# Design review: a minibinder against a GrpB family protein

The target is a GrpB family protein from Bacillota.

Target sequence: MKDVFLEFILISRHINEKFNVIPVLYGSLGLQVLTNIDLNPQDIDILVPQKYICEEWKSFKASIEELGYEFRDLDEHDFKKEGRKIAFSFEEDLEEFVNIDYNNLKIHQYNGVLYKLLNLEEYLKVYSKSLEDGYRREKNNSKDKEKIELIKDLLHTSNNY

Starting binder sequence, 74 residues: SYSDMTREELLAEIAKAEAQIAELNAEIAKLKEELKTADGKRHDALETEIMILGYQVHMNNIKIMHMEDAIAAQ

Modelled complex:
Amino acid sequence: MKDVFLEFILISRHINEKFNVIPVLYGSLGLQVLTNIDLNPQDIDILVPQKYICEEWKSFKASIEELGYEFRDLDEHDFKKEGRKIAFSFEEDLEEFVNIDYNNLKIHQYNGVLYKLLNLEEYLKVYSKSLEDGYRREKNNSKDKEKIELIKDLLHTSNNY
Amino acid sequence: SYSDMTREELLAEIAKAEAQIAELNAEIAKLKEELKTADGKRHDALETEIMILGYQVHMNNIKIMHMEDAIAAQ
């Protein structure tokens, strides 16, 4: 089993170099990196500018395939390699869905490779909106509830000076 | 914006967005059927068009979500 964060770093380096883009690491891996709490992330969820999933899809898909990933799903924008799923979504959704300015996300680096992360308040906004949407559609949202409670606990501890 | 609209106006706009989603999904389904036998440049062009239309469906769903939020706030 290879380190899932280091696998993301290889993808992010490729995106930095090929497109001069700093992707957003999202999902449970991003939250694990942010909090240093083991969340057992299975997938790599990445946000990129919308154009790479739309008008520039051919070149973007080809670049991910160069890393050995196989494209799987037009609807989910999923790729797979050796049991690992990578999903690409729109960084513009941060603004459209939850009013987060994706241009002001904190930039992180690992061995010179750049990526963005949400902070705790931003993650709370996203999971809270996802939970609300899931309730309206009557979907199972127990994972969102768990993540929300974790984030709230961390924010409460951080605010007790 | 949506907070200035009546419930009746919001429901009408939701119905319009749902109709557009249905039209977009029908076109996507047509393109996906064509994709099964497409090759080379045509295959790539079809995938790109499907992705572009898929984003329009996505944005209509976000619009509906905001209109439903506005209704719930009334």

Structures and outcomes alike were computed, not measured: binding was predicted in silico, from a model's own scoring of the interface.

## 1. I50V + I52M

Introduced into the binder, I50V + I52M gave a predicted affinity that was conserved, so the starting design remained the current lead. Both positions are on the binder's second helix. Ile50 had packed against the target's Leu74, and the shorter Val50 made only marginal contact there. Ile52 had touched the target's Cys54 and Glu55; Met52 kept Cys54 alone. Binder residues Thr48 and Met59 also lost their contacts with Glu55 and Glu96. Met and Val are still hydrophobic, which may be why the pair was tolerated.

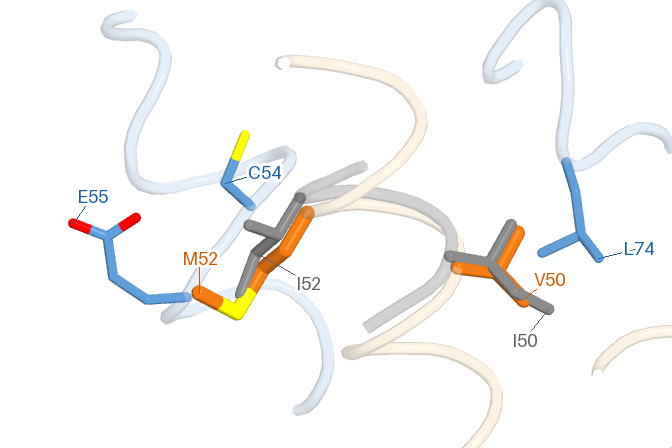
Close-up of I50V + I52M, with the old side chains in gray, the new ones in orange and the target's Cys54, Glu55 and Leu74 in blue. These views use one predicted model apiece and draw its polar contacts as dashes; only those that persist from model to model count as bonds in the text.

## 2. I52Y

The I52Y variant was predicted to bind the target worse, and it was not carried forward. Ile52 had packed on the target's Cys54 and Glu55, whereas Tyr52 held no steady contact with the target. The binder's Glu47 also lost its hydrogen bond to Trp57, while its Glu68 gained a salt bridge with Arg137. The likeliest reason is size: a bulky aromatic ring seems to fit poorly where Ile had fitted.

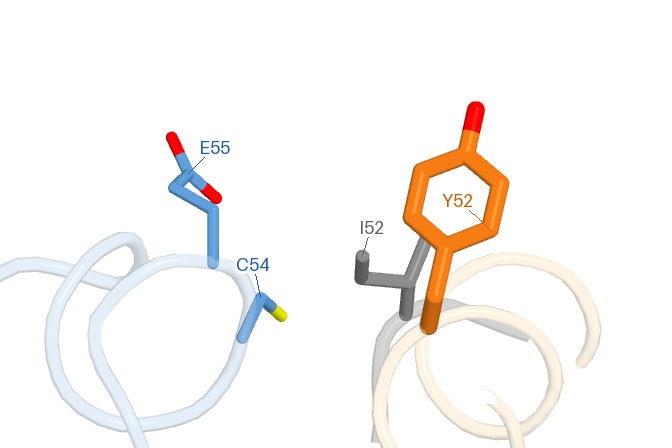
Close-up of I52Y beside the target's Cys54 and Glu55.

## 3. K32H + I50L

In comparison to the current lead, the binder carrying K32H + I50L showed a loss of predicted affinity for the target, and the lead stood. Lys32, on the binder's first helix, had formed a salt bridge with the target's Asp75. His32 did not, and only grazed Leu74. Leu50 likewise had just a marginal contact with Leu74, where Ile50 had packed. The hydrogen bond from the binder's Glu47 to Trp57 was lost as well. Losing a dependable positive charge opposite Asp75 probably hurt, but the two replacements were not separated.

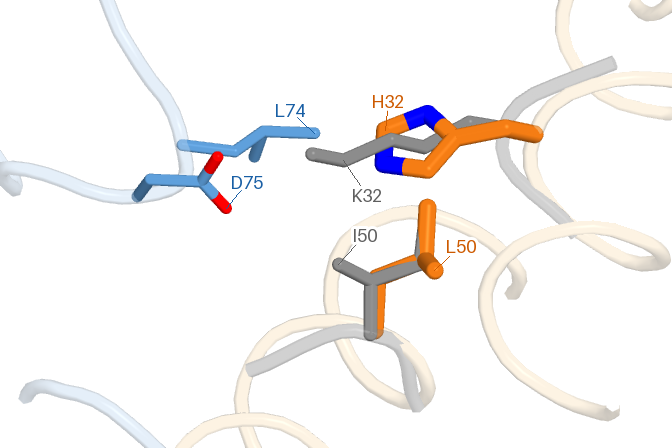
Close-up of K32H + I50L beside the target's Leu74 and Asp75.

## 4. E47N + E68I

Introduced into the binder, E47N + E68I gave a predicted affinity that was severely compromised, and the current lead was kept. Glu47, on the second helix, had bonded to the target in three ways: a hydrogen bond to Trp57, a salt bridge with Lys61 and packing on Leu74. Glu68, further along the same helix, had paired with Arg136. The model could not place the variant's interface with confidence, so its new contacts are unknown. Both replacements removed a negative charge that had faced a positive one, a plausible cause of the large drop, though the share of each is unclear.

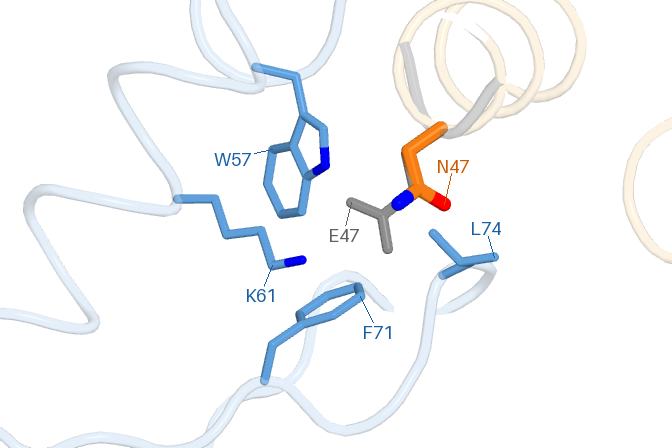
Close-up of E47N, laid onto the earlier design's pose, with the target's Trp57, Lys61, Phe71 and Leu74.

## 5. N61Q

The N61Q variant was predicted to bind the target about as well, and the lead did not change. Asn61 is on the second helix but had no steady contact with the target, and neither did Gln61. The binder's Glu68 picked up a salt bridge with Arg137, without a clear benefit. A swap between two similar polar side chains away from the contacts would be expected to matter little.

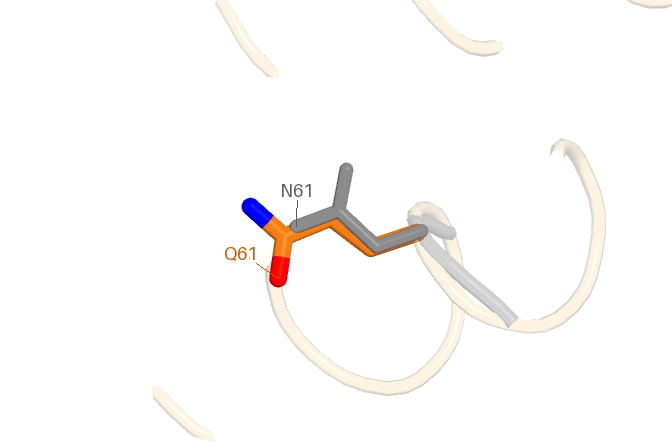
Close-up of N61Q, with no target residue close enough to be drawn.

## 6. L35A + D44F

In comparison to the current lead, the binder carrying L35A + D44F showed a large loss of predicted affinity for the target, and it was set aside. Leu35, on the first helix, had only brushed the target's Leu74. Asp44, on the second, had both packed on Lys58 and formed a salt bridge with it. No reliable placement was predicted for the variant. Phe44 cannot form that salt bridge, which may account for part of the loss, but the effect of L35A was not isolated.

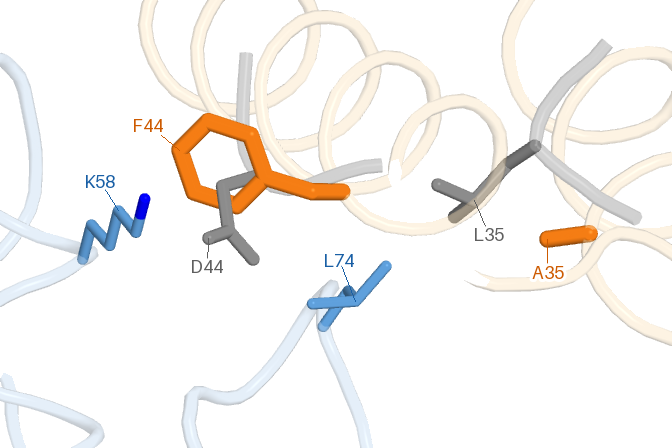
Close-up of L35A + D44F beside the target's Lys58 and Leu74.

## 7. E47D

Introduced into the binder, E47D alone gave a predicted affinity that was severely compromised, and the lead stayed in place. Asp keeps the negative charge of Glu but is one carbon shorter. Glu47 had reached the target's Trp57, Lys61 and Leu74 together; with Asp47, the model lost confidence in the whole arrangement. The inference is that charge alone is not enough here, and that the length of Glu matters too.

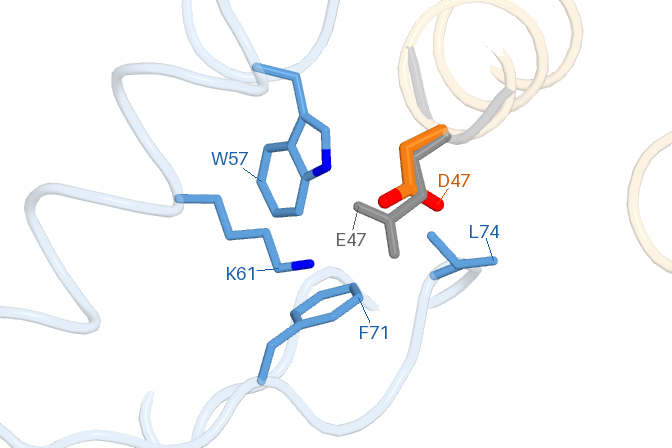
Close-up of E47D, laid onto the earlier design's pose, with the target's Trp57, Lys61, Phe71 and Leu74.

## 8. M51F

The M51F variant was predicted to bind the target far worse, and it was dropped. Met51, on the second helix, had packed against four target residues: Trp57, Phe71, Leu74 and His77. The model gave no trustworthy position for Phe51. Both side chains are hydrophobic, so the difference probably lies in shape, with a rigid ring replacing a slim, flexible chain in a crowded spot.

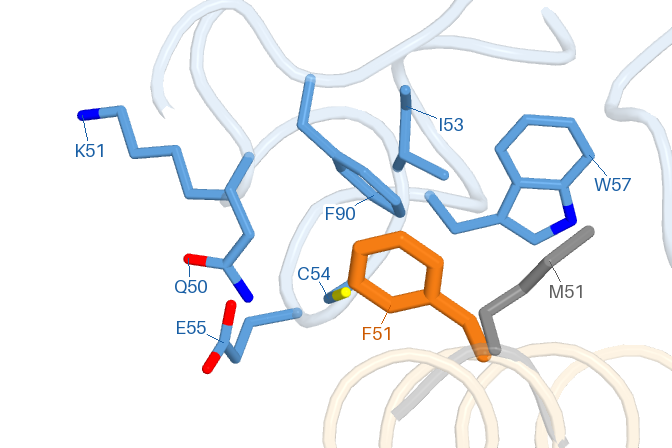
Close-up of M51F, laid onto the earlier design's pose, with the target's Gln50, Lys51, Ile53, Cys54, Glu55, Trp57 and Phe90.

## 9. R42E + H58R

In comparison to the current lead, the binder carrying R42E + H58R showed a gain in predicted affinity for the target, and it became the new lead. Position 42, near the start of the second helix, had no steady contact with the target as Arg or as Glu. At position 58, further along that helix, both His and Arg packed on the target's Phe90 and Asp93, but a salt bridge with Asp93 replaced the hydrogen bond. Ile50 lost its packing on Leu74. The replacements arrived together, so the contacts do not show which one brought the gain.

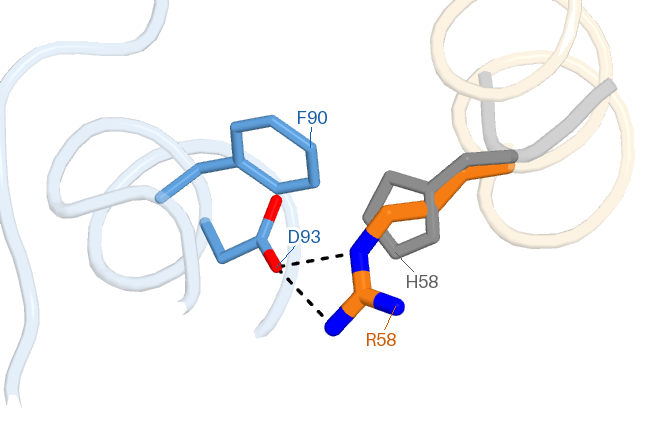
Close-up of H58R beside the target's Phe90 and Asp93.

## 10. K41E + G54L

Introduced into the binder, K41E + G54L gave a predicted affinity that was improved, and both replacements were carried forward. Residue 41 touched nothing steadily on the target before or after. Gly54, in the second helix, had no side chain to offer; Leu54 packed on the target's Leu74, and the binder's Ile50 regained its contact with the same residue. Added hydrophobic contact around Leu74 is a reasonable explanation, although K41E may have contributed.

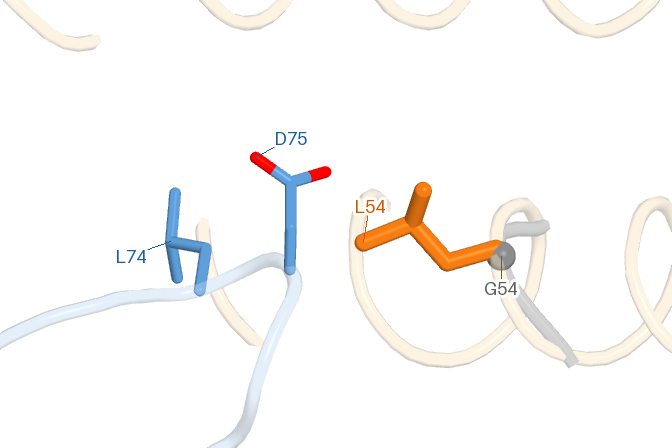
Close-up of G54L beside the target's Leu74 and Asp75.

## 11. D44E + I52E

The D44E + I52E variant was predicted to bind the target far worse, so the lead was unchanged. Its listed contacts hardly differed: Glu44 still packed on and paired with the target's Lys58, and Glu52 still touched Cys54, as Ile52 had. The contacts therefore do not explain the fall. One possibility is that a charged side chain at position 52 is poorly suited to a place Ile had filled, with the target's own Glu55 nearby.

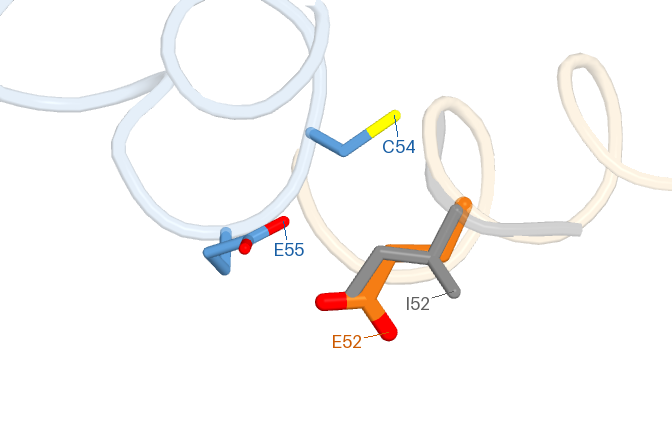
Close-up of I52E beside the target's Cys54 and Glu55.

## 12. E47D + I52L

In comparison to the current lead, the binder carrying E47D + I52L showed a large loss of predicted affinity for the target, and it was not kept. Glu47 had still been holding Trp57, Lys61 and Leu74, and Ile52 had been packing on Cys54. Neither new side chain was placed reliably. The shorter Asp47 is a likely contributor, since the same replacement had failed on its own in the earlier lead.

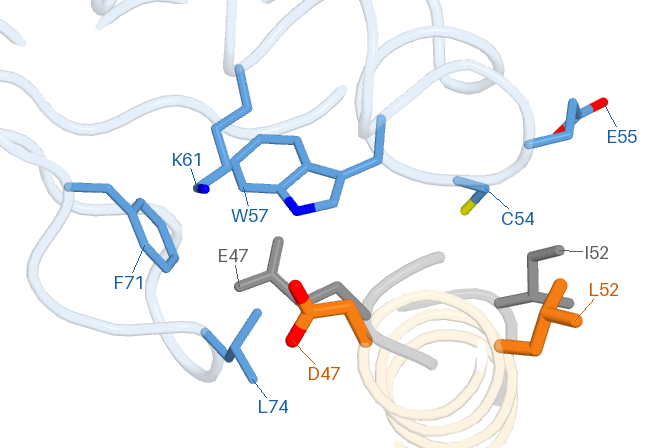
Close-up of E47D + I52L with the target's Cys54, Glu55, Trp57, Lys61, Phe71 and Leu74.

## 13. E47K + R58S

Introduced into the binder, E47K + R58S gave a predicted affinity that was severely compromised, and the lead was retained. Lys47 put a positive charge where Glu47 had paired with the target's Lys61, so repulsion is likely. Ser58 was too small and uncharged to replace Arg58, which had packed on Phe90 and Asp93 and formed a salt bridge with Asp93. The predicted interface was too uncertain to divide the blame.

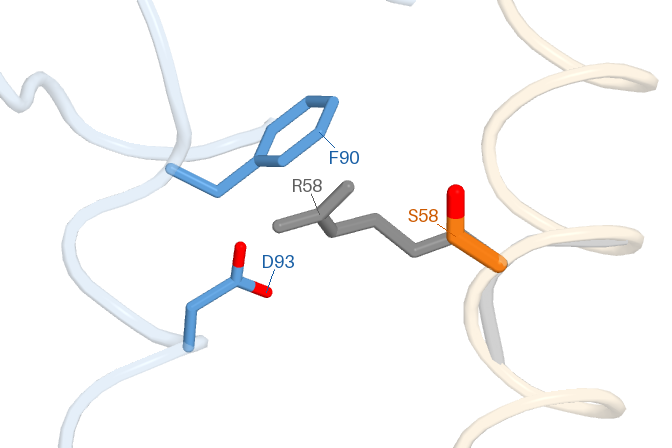
Close-up of R58S, laid onto the earlier design's pose, with the target's Phe90 and Asp93.

## 14. I52L

The I52L variant was predicted to bind the target worse, and Ile52 stayed. Leu52 packed on the target's Cys54 and also on Glu55, one more residue than Ile52 had touched in this lead. Elsewhere, the binder's Met65 lost its contact with Asp133. The local contacts do not account for the loss; a subtle preference for the branched shape of Ile is possible.

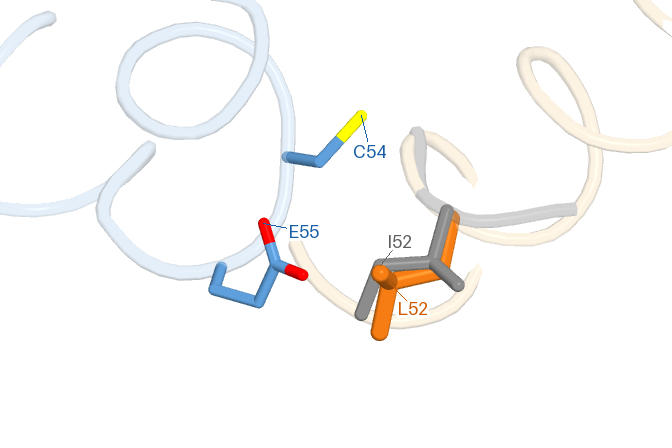
Close-up of I52L beside the target's Cys54 and Glu55.

## 15. H43F + E47T

In comparison to the current lead, the binder carrying H43F + E47T showed a large loss of predicted affinity for the target, and it went no further. His43 had only skimmed the target's Lys61, and Phe43 held nothing steadily. Thr47 kept some packing on Trp57 but lost the salt bridge with Lys61 and the contact with Leu74. Glu68 also stopped packing on Arg136. The missing charge at position 47 is the likeliest cause, with H43F untested alone.

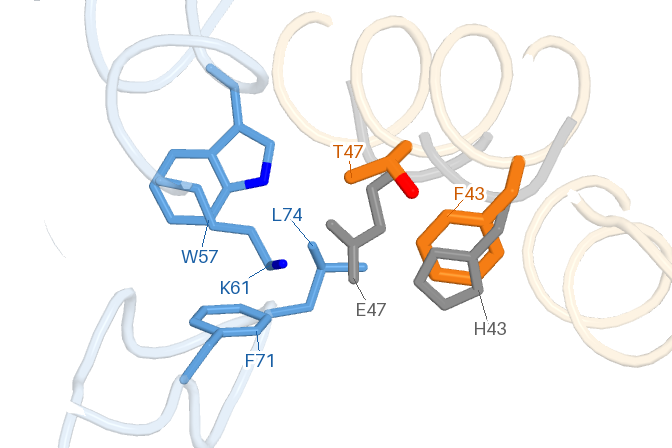
Close-up of H43F + E47T with the target's Trp57, Lys61, Phe71 and Leu74.

## 16. R58H

Introduced into the binder, R58H gave a predicted affinity that was improved, and it became the new lead. This restored the original residue at position 58. His58 exchanged the salt bridge with the target's Asp93 for a hydrogen bond, kept its packing on Phe90 and added Phe97, which the binder's Ile62 now touched too. The gain came even though Glu68 lost its contacts with Arg136 and Asp69 came near the like-charged Asp133. An aromatic ring may simply suit the two Phe residues better than Arg did.

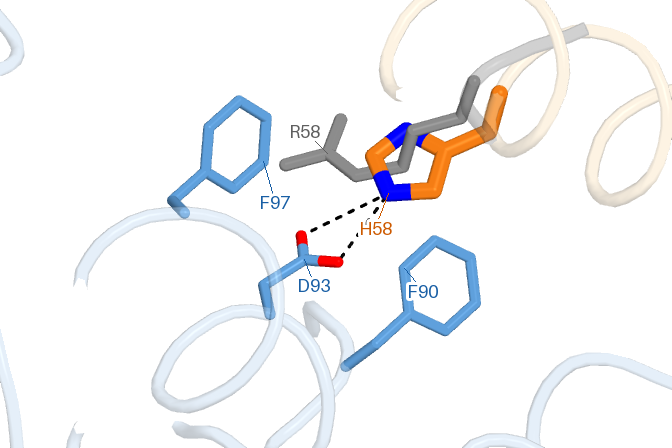
Close-up of R58H beside the target's Phe90, Asp93 and Phe97.

## The resulting design

The last candidate was the best overall, predicted to bind far better than the starting design. It differs from the start by K41E + R42E + G54L.

Final binder sequence: SYSDMTREELLAEIAKAEAQIAELNAEIAKLKEELKTADGEEHDALETEIMILLYQVHMNNIKIMHMEDAIAAQ

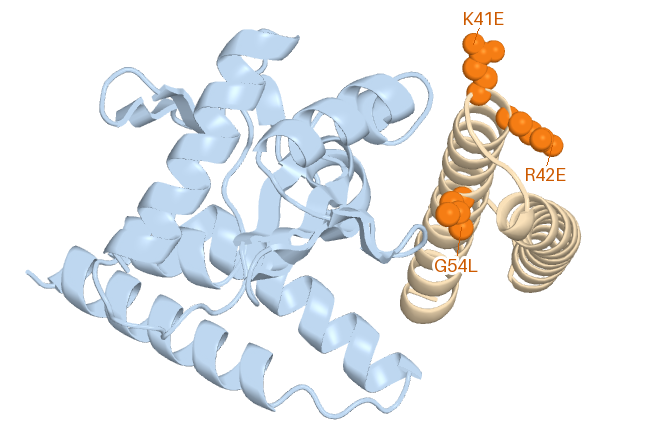
The whole final complex, with the target in pale blue, the binder in pale orange and the side chains that differ from the start as orange spheres.

## What this target wants from a binder

The predictions favor a second helix that keeps Glu47 and Met51 at its center. Glu47 serves the target's Trp57, Lys61 and Leu74 at once. Every candidate that replaced it fell sharply, including the one with Asp alone, so both its charge and its length appear to matter. Met51 fills a hydrophobic site, and Phe is best avoided there.

Position 52 favors Ile beside Cys54 and Glu55. Tyr and Leu each did worse alone, and Glu belonged to a pair that fared far worse; Met was tolerated alongside I50V. Around Leu74, hydrophobic side chains at 50 and 54 look useful, though Leu54 was tested only with K41E.

At position 58, His was favored over Arg in the direct comparison, facing Phe90, Phe97 and Asp93. That makes R42E a plausible source of the earlier paired gain, but it was never tested alone.

Opposite charges are worth keeping at the edges: Lys32 toward Asp75, and Asp44 toward Lys58. The evidence for both comes only from paired replacements. Position 61, away from the contacts, appears free to vary between similar polar residues.